# Interface variants of a minibinder against Enterococcus Tir

The target is an Enterococcus protein annotated as molecular chaperone Tir, possibly a single domain of it. Its site combines exposed hydrophobic side chains on strands and loops with acidic residues on nearby helices.

Target sequence: MAKRVFFSFYYENDLSRALVVKNNWALKENEESGFISNSEFERMKRDGDEAIERWIDKQIAGTSVTVVLIGSETLDSKYVQYAIKKSYELGNAIIALKIGKIKNLSQQTSISQSVVKIVGKKNNGELLWFDEIIDREYDYIKNDGYNNLEKWINDVDKVKER

Starting binder, 88 residues: GLQELLDEFFSLGEINKKNIHAAALVTLLGLYIERKITSDEFEIKFEEIQNDHQEKAGKLPPLERMQVDRMVDVIQIIYKIIKRRREQ

A model of the two together, with the target as the first chain:
């Protein structure tokens, strides 16, 4: 079982979808980070990028697995990109988890972005391609994430220990 | 598959042919396909186009922005497929 899992997602579009994933994960008595209320997140945004970056640093600390919850604009979010780069630098296992097929509060689905996407730059200046740094890619609905998320996280955490 | 991605990309390019970033992406992919630029040259120019588009996208009509955003995503997939095949 992974020590602690950090979830990264685009709050503006996908909070309700992310909460579906989080609530299932928490019901199985698992630990997670990366969630606060929308109002607290918006307050942090008004304080500036550094405030959100410090919050992300705290949320990732002590985690071994990062799950990026991918909707239609997730990989373009500068805060998700920051979290991905930080996870990569710390050596976390990274799972790409498509959540667009989860219905939001308005009963709508969305497209999930492809993982073949530049999400920033490495410290040496080279482009950071998301597909080159993820360990696994799944779709929450298509691949039955309700039943399988714990297994997926445990599988990737086991690979990193080797 | 690759043919479907190419069809989508160039269709969106034709629909948005007056958008400077869409036109630049079409030209850039064409040059790469024809081997007139290297992978390194592609990546440098793509980053320039993407950054400029992102800076200016807020002023675009919503449909146009969505279509150009899709072109930006699709060209990255096409590029990686072609690059991987050429490296085999």
């Amino acid at each position: 079982m992974a020590k602690r899992v950090f979830f990264s997602f685009y709050y503006e579009n996908d909070l309700s979808r992310a909460l579906v994933v989080k609530n299932n994960w928490a019901l199985k008595e698992n630990e997670e980070s990366g969630f606060i209320s929308n109002s607290e997140f918006e307050r942090m945004k008004r304080d500036g990028d550094e405030a959100i970056e410090r919050w992300i640093d705290k949320q990732i600390a002590g985690t071994s697995v990062t799950v990026v919850l991918i909707g239609s604009e997730t990989l373009d979010s500068k805060y998700v990109q920051y979290a991905i780069k930080k996870s990569y630098e710390l050596g976390n296992a990274i799972i790409a988890l498509k959540i667009g097929k989860i219905k939001n509060l308005s009963q709508q689905t969305s497209i999930s972005q492809s993982v073949v996407k530049i999400v920033g730059k490495k410290n040496n200046g080279e482009l950071l391609w998301f597909d080159e740094i993820i360990d696994r890619e799944y779709d929450y609905i298509k691949n039955d994430g309700y039943n399988n998320l714990e297994k997926w996280i445990n599988d990737v955490d086991k690979v990193k220990e080797r | 598959g690759l043919q479907e991605l190419l069809d989508e990309f160039f269709s969106l390019g034709e629909i948005n042919k007056k958008n400077i970033h869409a036109a630049a992406l079409v030209t850039l992919l064409g040059l790469y396909i024809e081997r007139k630029i290297t992978s390194d040259e592609f990546e440098i120019k793509f980053e320039e186009i993407q950054n400029d588009h992102q800076e200016k996208a807020g002023k675009l009509p919503p449909l146009e922005r969505m279509q150009v955003d899709r072109m930006v995503d699709v060209i990255q997939i096409i590029y990686k497929i072609i690059k991987r095949r050429r490296e085999q």

Binder helices 3 and 4 cover target Val116, Ile118, Leu127 and Trp129, and pair with charges on target Lys117, Lys121, Asp131 and Glu132. All structures and outcomes here are computed predictions rather than measurements. Each mutant is built on the best design so far and compared with it, and mutations are retained only where stated.

## 1. Q76I + I77T

Binder Gln76 lies against target Lys117 and Trp129 and hydrogen-bonds to the Ile118 backbone, while binder Ile77 touches target Ser114 and Val116. Predicted binding is greatly reduced. No reliable binding mode emerges, and either the lost backbone bond or the lost hydrophobic surface could be responsible.

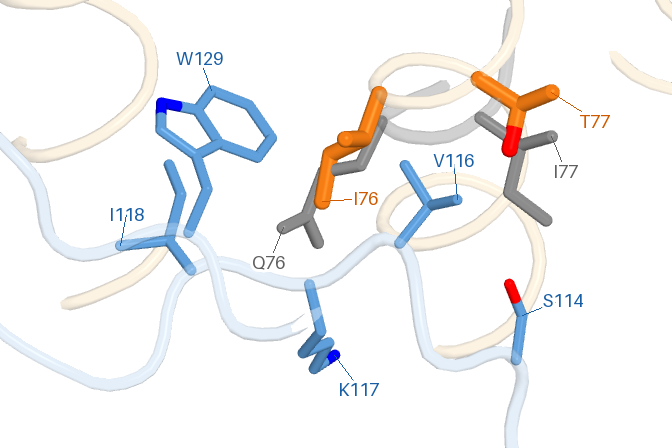
Q76I + I77T, with old side chains gray, new ones orange, and target Ser114, Val116, Lys117, Ile118 and Trp129 blue. Each close-up shows one of several predicted models, with close polar atoms joined by dashes; a bond that most other predictions lack is treated as absent in the text.

## 2. D69N

Binder Asp69 has no consistent target contact. The mutant comes out ahead in the prediction, and D69N is retained. Asn69 hydrogen-bonds to target Glu73, probably because an amide can donate to a carboxylate that aspartate would repel.

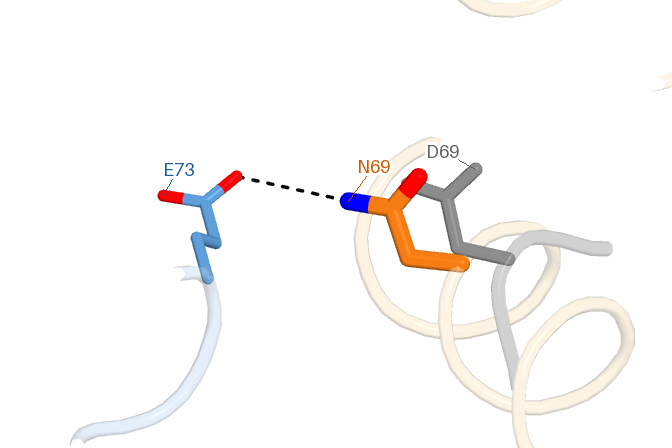
D69N beside target Glu73.

## 3. D73H

Binder Asp73 forms a salt bridge with target Lys117 and a hydrogen bond with target Gln113, though it sits near the like-charged target Asp76. Predicted binding is reduced. Histidine touches target Gln113, Ser114 and Lys117 and bonds to the Ser114 and Val116 backbone, which apparently cannot replace the charge pair.

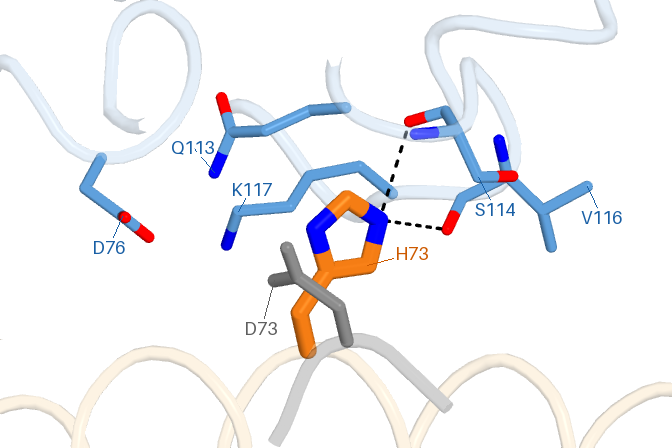
D73H among target Asp76, Gln113, Ser114, Val116 and Lys117.

## 4. Y79I

Binder Tyr79 rests against target Trp129. The mutation is expected to reduce affinity. Isoleucine only grazes the tryptophan, suggesting that the reach and flat face of the ring matter.

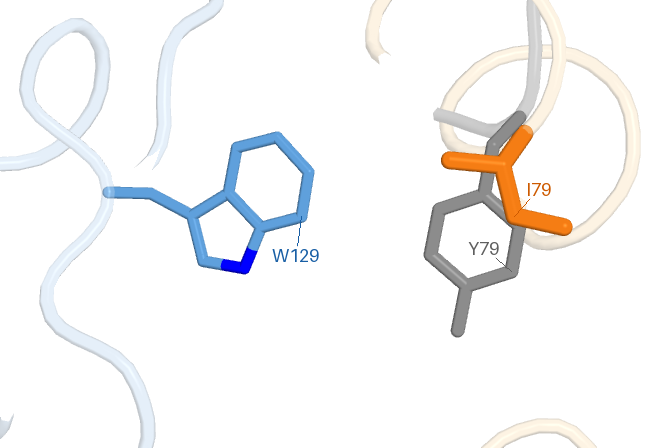
Y79I beside target Trp129.

## 5. V72F

Binder Val72 makes marginal contact with target Lys117. Predicted binding is essentially unchanged. Phenylalanine finds no lasting partner on the target, so its extra bulk seems to go unused.

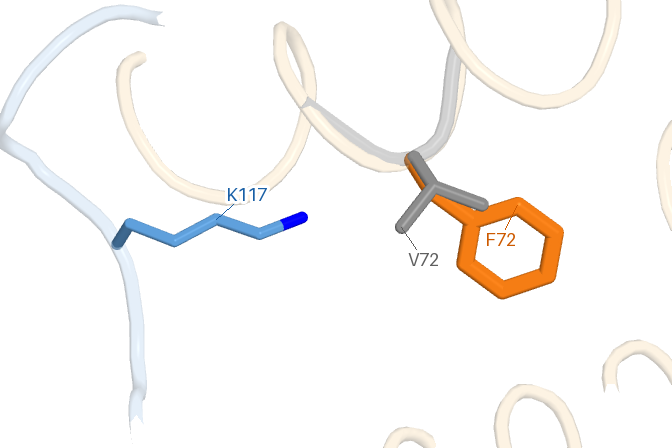
V72F with target Lys117.

## 6. I77V

Binder Ile77 sits against target Ser114 and Val116. The mutant comes out about level in the prediction. Valine keeps the Val116 contact, which may be sufficient, while binder Glu47 and Arg70 gain packing against target Lys121 and Ile111, respectively.

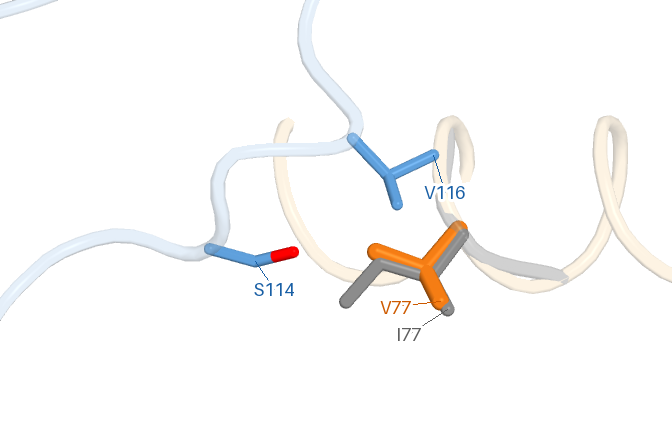
I77V with target Ser114 and Val116.

## 7. K80Y

Binder Lys80 lies along target Val116, Trp129 and Glu132 and forms salt bridges with target Asp131 and Glu132. The mutant falls far behind in the prediction and cannot be placed reliably. Lysine probably suits this spot because its aliphatic stem covers hydrophobic surface while its tip supplies a charge that tyrosine lacks.

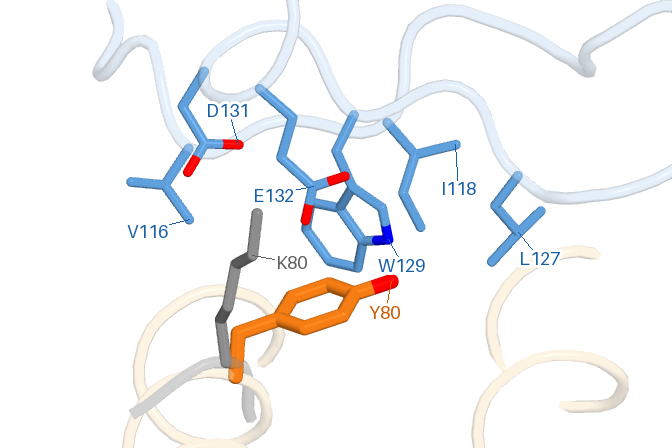
K80Y laid onto the earlier design's pose, with target Val116, Trp129, Asp131 and Glu132.

## 8. E47F

Binder Glu47 forms a salt bridge with target Lys121. Predicted binding is greatly improved, and E47F is carried forward. Phe47 settles against target Ile118, Gly120, Lys121 and Leu127, and burying this patch is likely worth more than an exposed ion pair.

Binder Glu43 also gains packing and a hydrogen bond with target Trp129, and binder Gln50 bonds to the target's Ile118 backbone. Packing is lost between binder Phe46 and target Ile118, and between binder Lys80 and target Glu132.

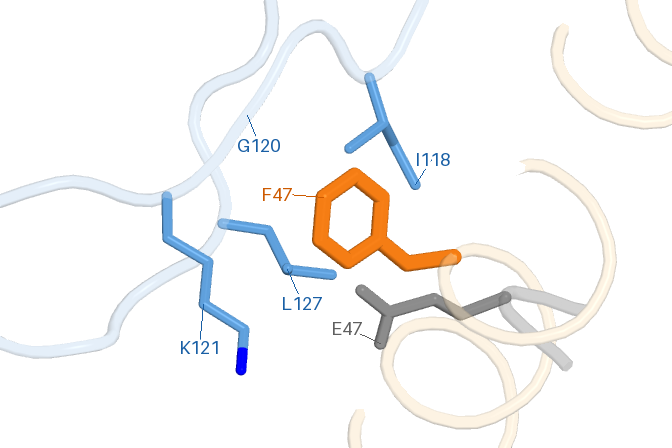
E47F among target Ile118, Gly120, Lys121 and Leu127.

## 9. Q54N

Binder Gln54 touches target Asp76. Shortening it leaves predicted binding about the same. Asn54 keeps the contact and adds a hydrogen bond, whose value may be offset by the cost of displacing water.

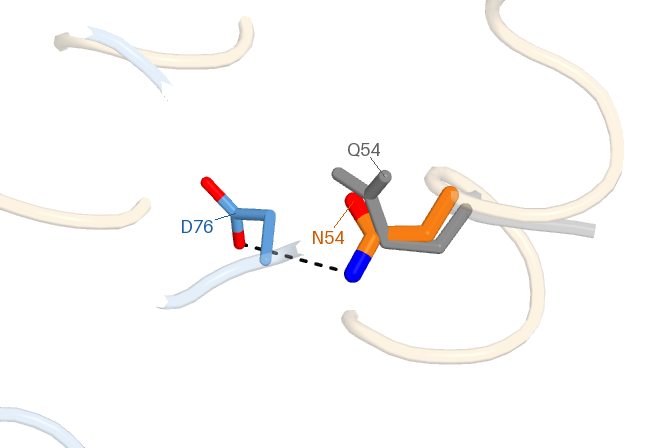
Q54N beside target Asp76.

## 10. Y79L + K80G

Binder Tyr79 and Lys80 both contact target Trp129, and the lysine also engages target Val116, Asp131 and Glu132. The pair is expected to reduce affinity sharply, and no dependable complex is modelled. This agrees with the earlier losses at both positions, and glycine may also loosen the helix, but the effects cannot be separated.

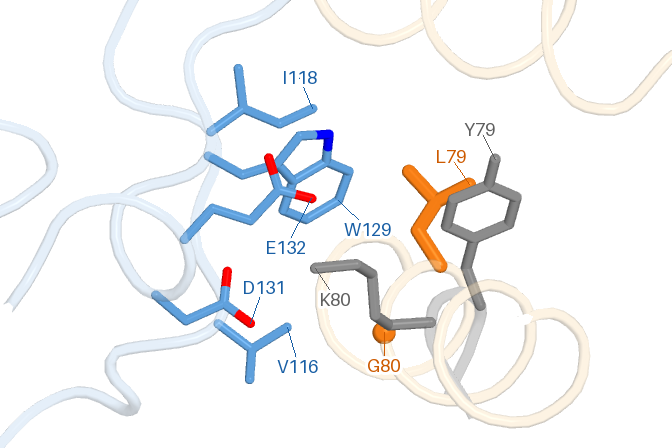
Y79L + K80G with target Val116, Trp129, Asp131 and Glu132.

## 11. E43D + D73S

Binder Glu43 touches target Leu127 and Trp129, hydrogen-bonding to the latter, while binder Asp73 engages target Gln113 and Lys117. Predicted binding is greatly reduced. Asp43 reaches only target Leu127 and Ser73 merely brushes target Ser114, although binder Phe46 regains target Ile118. Lost polar contacts at either position could explain the drop.

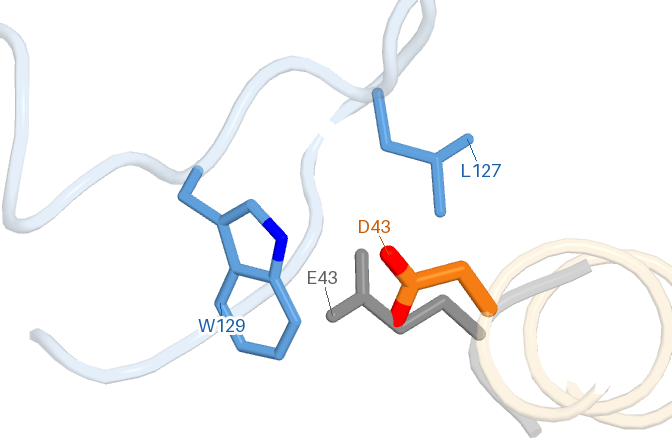
E43D with target Leu127 and Trp129.

## 12. R65S

Binder Arg65 forms a salt bridge with target Glu73. The mutant comes out behind in the prediction. Serine, short and uncharged, makes no stable contact, which is the likely cause. Binder Gln50, Gln54 and Arg70 also lose contacts with target Ile118, Asp76 and Ile111, respectively, while binder Phe46 regains Ile118.

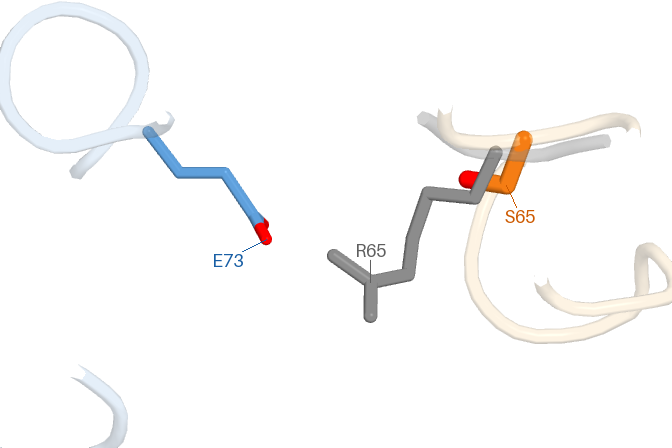
R65S beside target Glu73.

## 13. M66K

Binder Met66 has no persistent contact with the target. Predicted binding is effectively unchanged. Lysine finds no partner either, suggesting that added positive charge helps only where it reaches an acid. Binder Arg70 loses target Ile111 at no apparent cost.

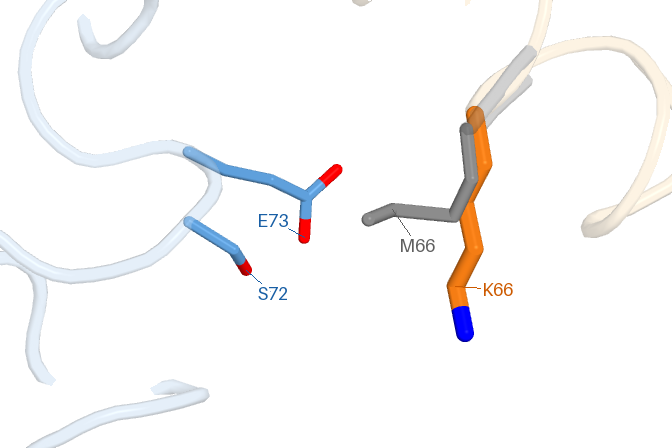
M66K with target Ser72 and Glu73.

## 14. Q54N + A57K

Binder Gln54 touches target Asp76, whereas binder Ala57 has no regular partner. The mutant comes out ahead in the prediction, and both mutations are retained. Asn54 hydrogen-bonds to target Asp76, and Lys57 forms a salt bridge with target Glu73. Binder Phe46 regains target Ile118, and binder Gln50 bonds to target Lys117. Since Q54N alone is neutral on the same background, the gain probably comes from Lys57, alone or in concert with Asn54.

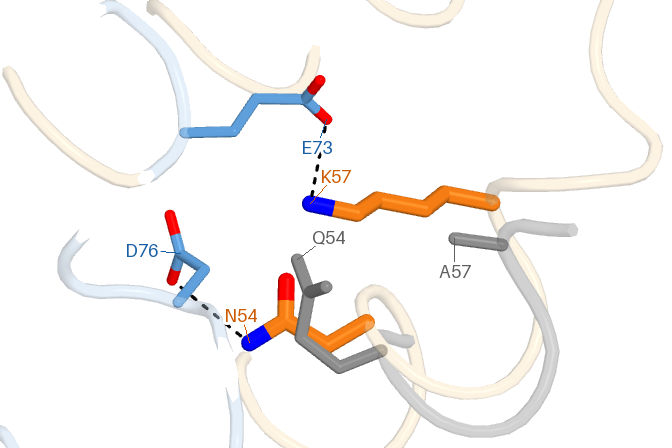
Q54N + A57K with target Glu73 and Asp76.

## 15. R65I

Binder Arg65 now shares target Glu73 with binder Lys57 and Asn69. Replacing it is expected to reduce affinity. Isoleucine makes no lasting contact, and Lys57 and Asn69 also lose their bonds to Glu73, so the arginine may help organize this polar cluster.

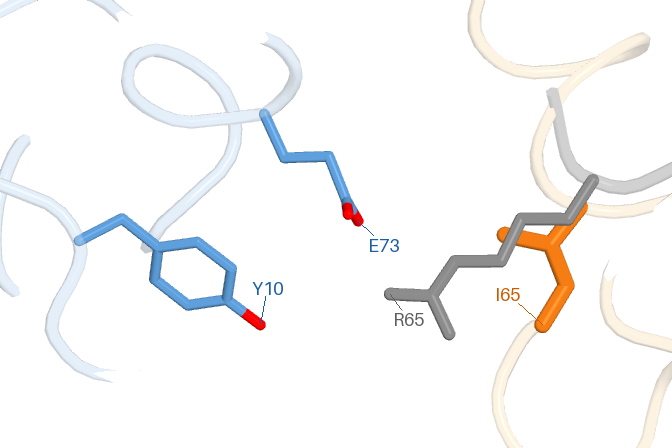
R65I with target Tyr10 and Glu73.

## 16. E43W

Binder Glu43 lies against target Leu127 and Trp129 and hydrogen-bonds to the tryptophan. Predicted binding drops steeply. Trp43 touches target Ile118, Leu127 and Trp129 but lacks the hydrogen bond. It also seems to crowd its neighbours, since binder Phe46 loses target Ile118 and binder Phe47 loses target Gly120 and Lys121.

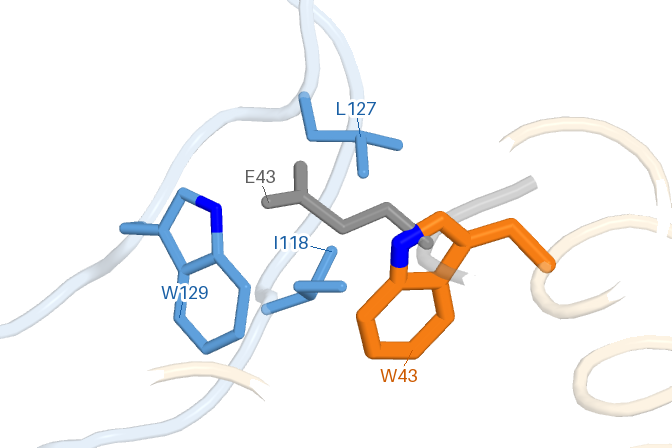
E43W among target Ile118, Leu127 and Trp129.

## 17. R65Y

In the best design so far, binder Arg65 pairs with target Glu73. The tyrosine mutant falls behind in the prediction. Its side chain scarcely reaches Glu73, binder Asn69 switches from that residue to target Asp76, and binder Asn54 loses Asp76. Binder Lys57 gains a hydrogen bond to target Tyr10, but as with serine and isoleucine, the missing charge probably dominates.

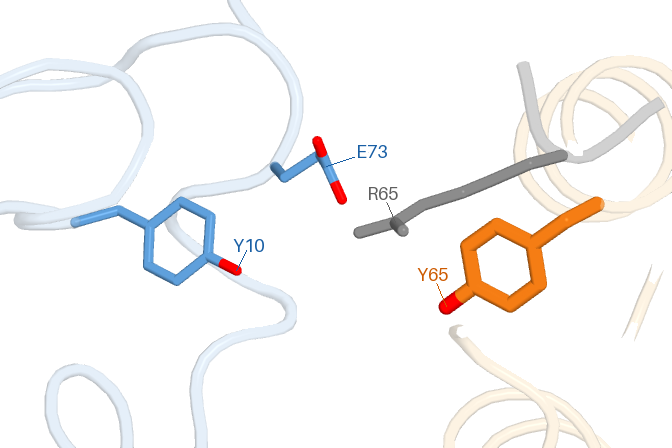
R65Y with target Tyr10 and Glu73.

## 18. N54H

Binder Asn54 touches and hydrogen-bonds to target Asp76. Predicted binding is greatly reduced. Histidine still touches Asp76 and now bonds to its backbone, while binder Lys57 gains a salt bridge to the same residue. These contacts do not explain so large a loss.

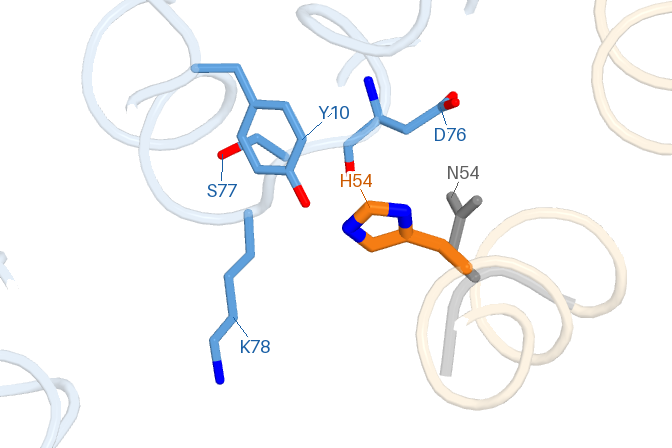
N54H with target Tyr10, Asp76, Ser77 and Lys78.

## The resulting design and the preferences of the site

The best design overall carries E47F + Q54N + A57K + D69N. It comes out far ahead of the start in the prediction, with a confidently modelled interface.

Final binder: GLQELLDEFFSLGEINKKNIHAAALVTLLGLYIERKITSDEFEIKFFEIQNDHNEKKGKLPPLERMQVNRMVDVIQIIYKIIKRRREQ

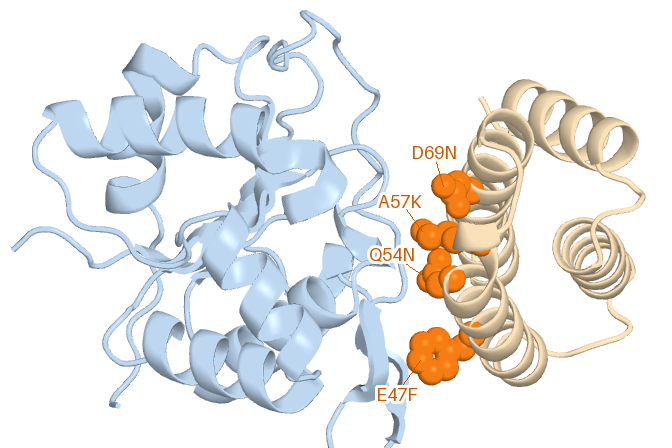
The final complex, with the target pale blue, the binder pale orange and side chains that differ from the start as orange spheres.

On the hydrophobic patch, the predictions favor aromatic binder residues: Phe47 against target Ile118 and Leu127, with Phe46 alongside, and Tyr79 against target Trp129. Binder position 77 accepts isoleucine or valine against target Val116. Around the patch they favor polar side chains of sufficient reach, with binder Glu43 bonding to target Trp129, and binder Gln50 and Gln76 to the target's Ile118 backbone, although neither glutamine is tested alone.

The predictions also favor matched charges: binder Lys80 with target Asp131 and Glu132, binder Asp73 with target Lys117, and binder Lys57 and Arg65 with target Glu73. Neutral amides suit binder positions 69 and 54, which face target Glu73 and Asp76.

The changes to avoid in the binder are removing the charge at 65, 73 or 80, replacing the ring at 79 with a branched aliphatic side chain, and placing tryptophan at 43 or histidine at 54. Extra bulk at 72 or positive charge at 66 finds no partner and brings no predicted benefit.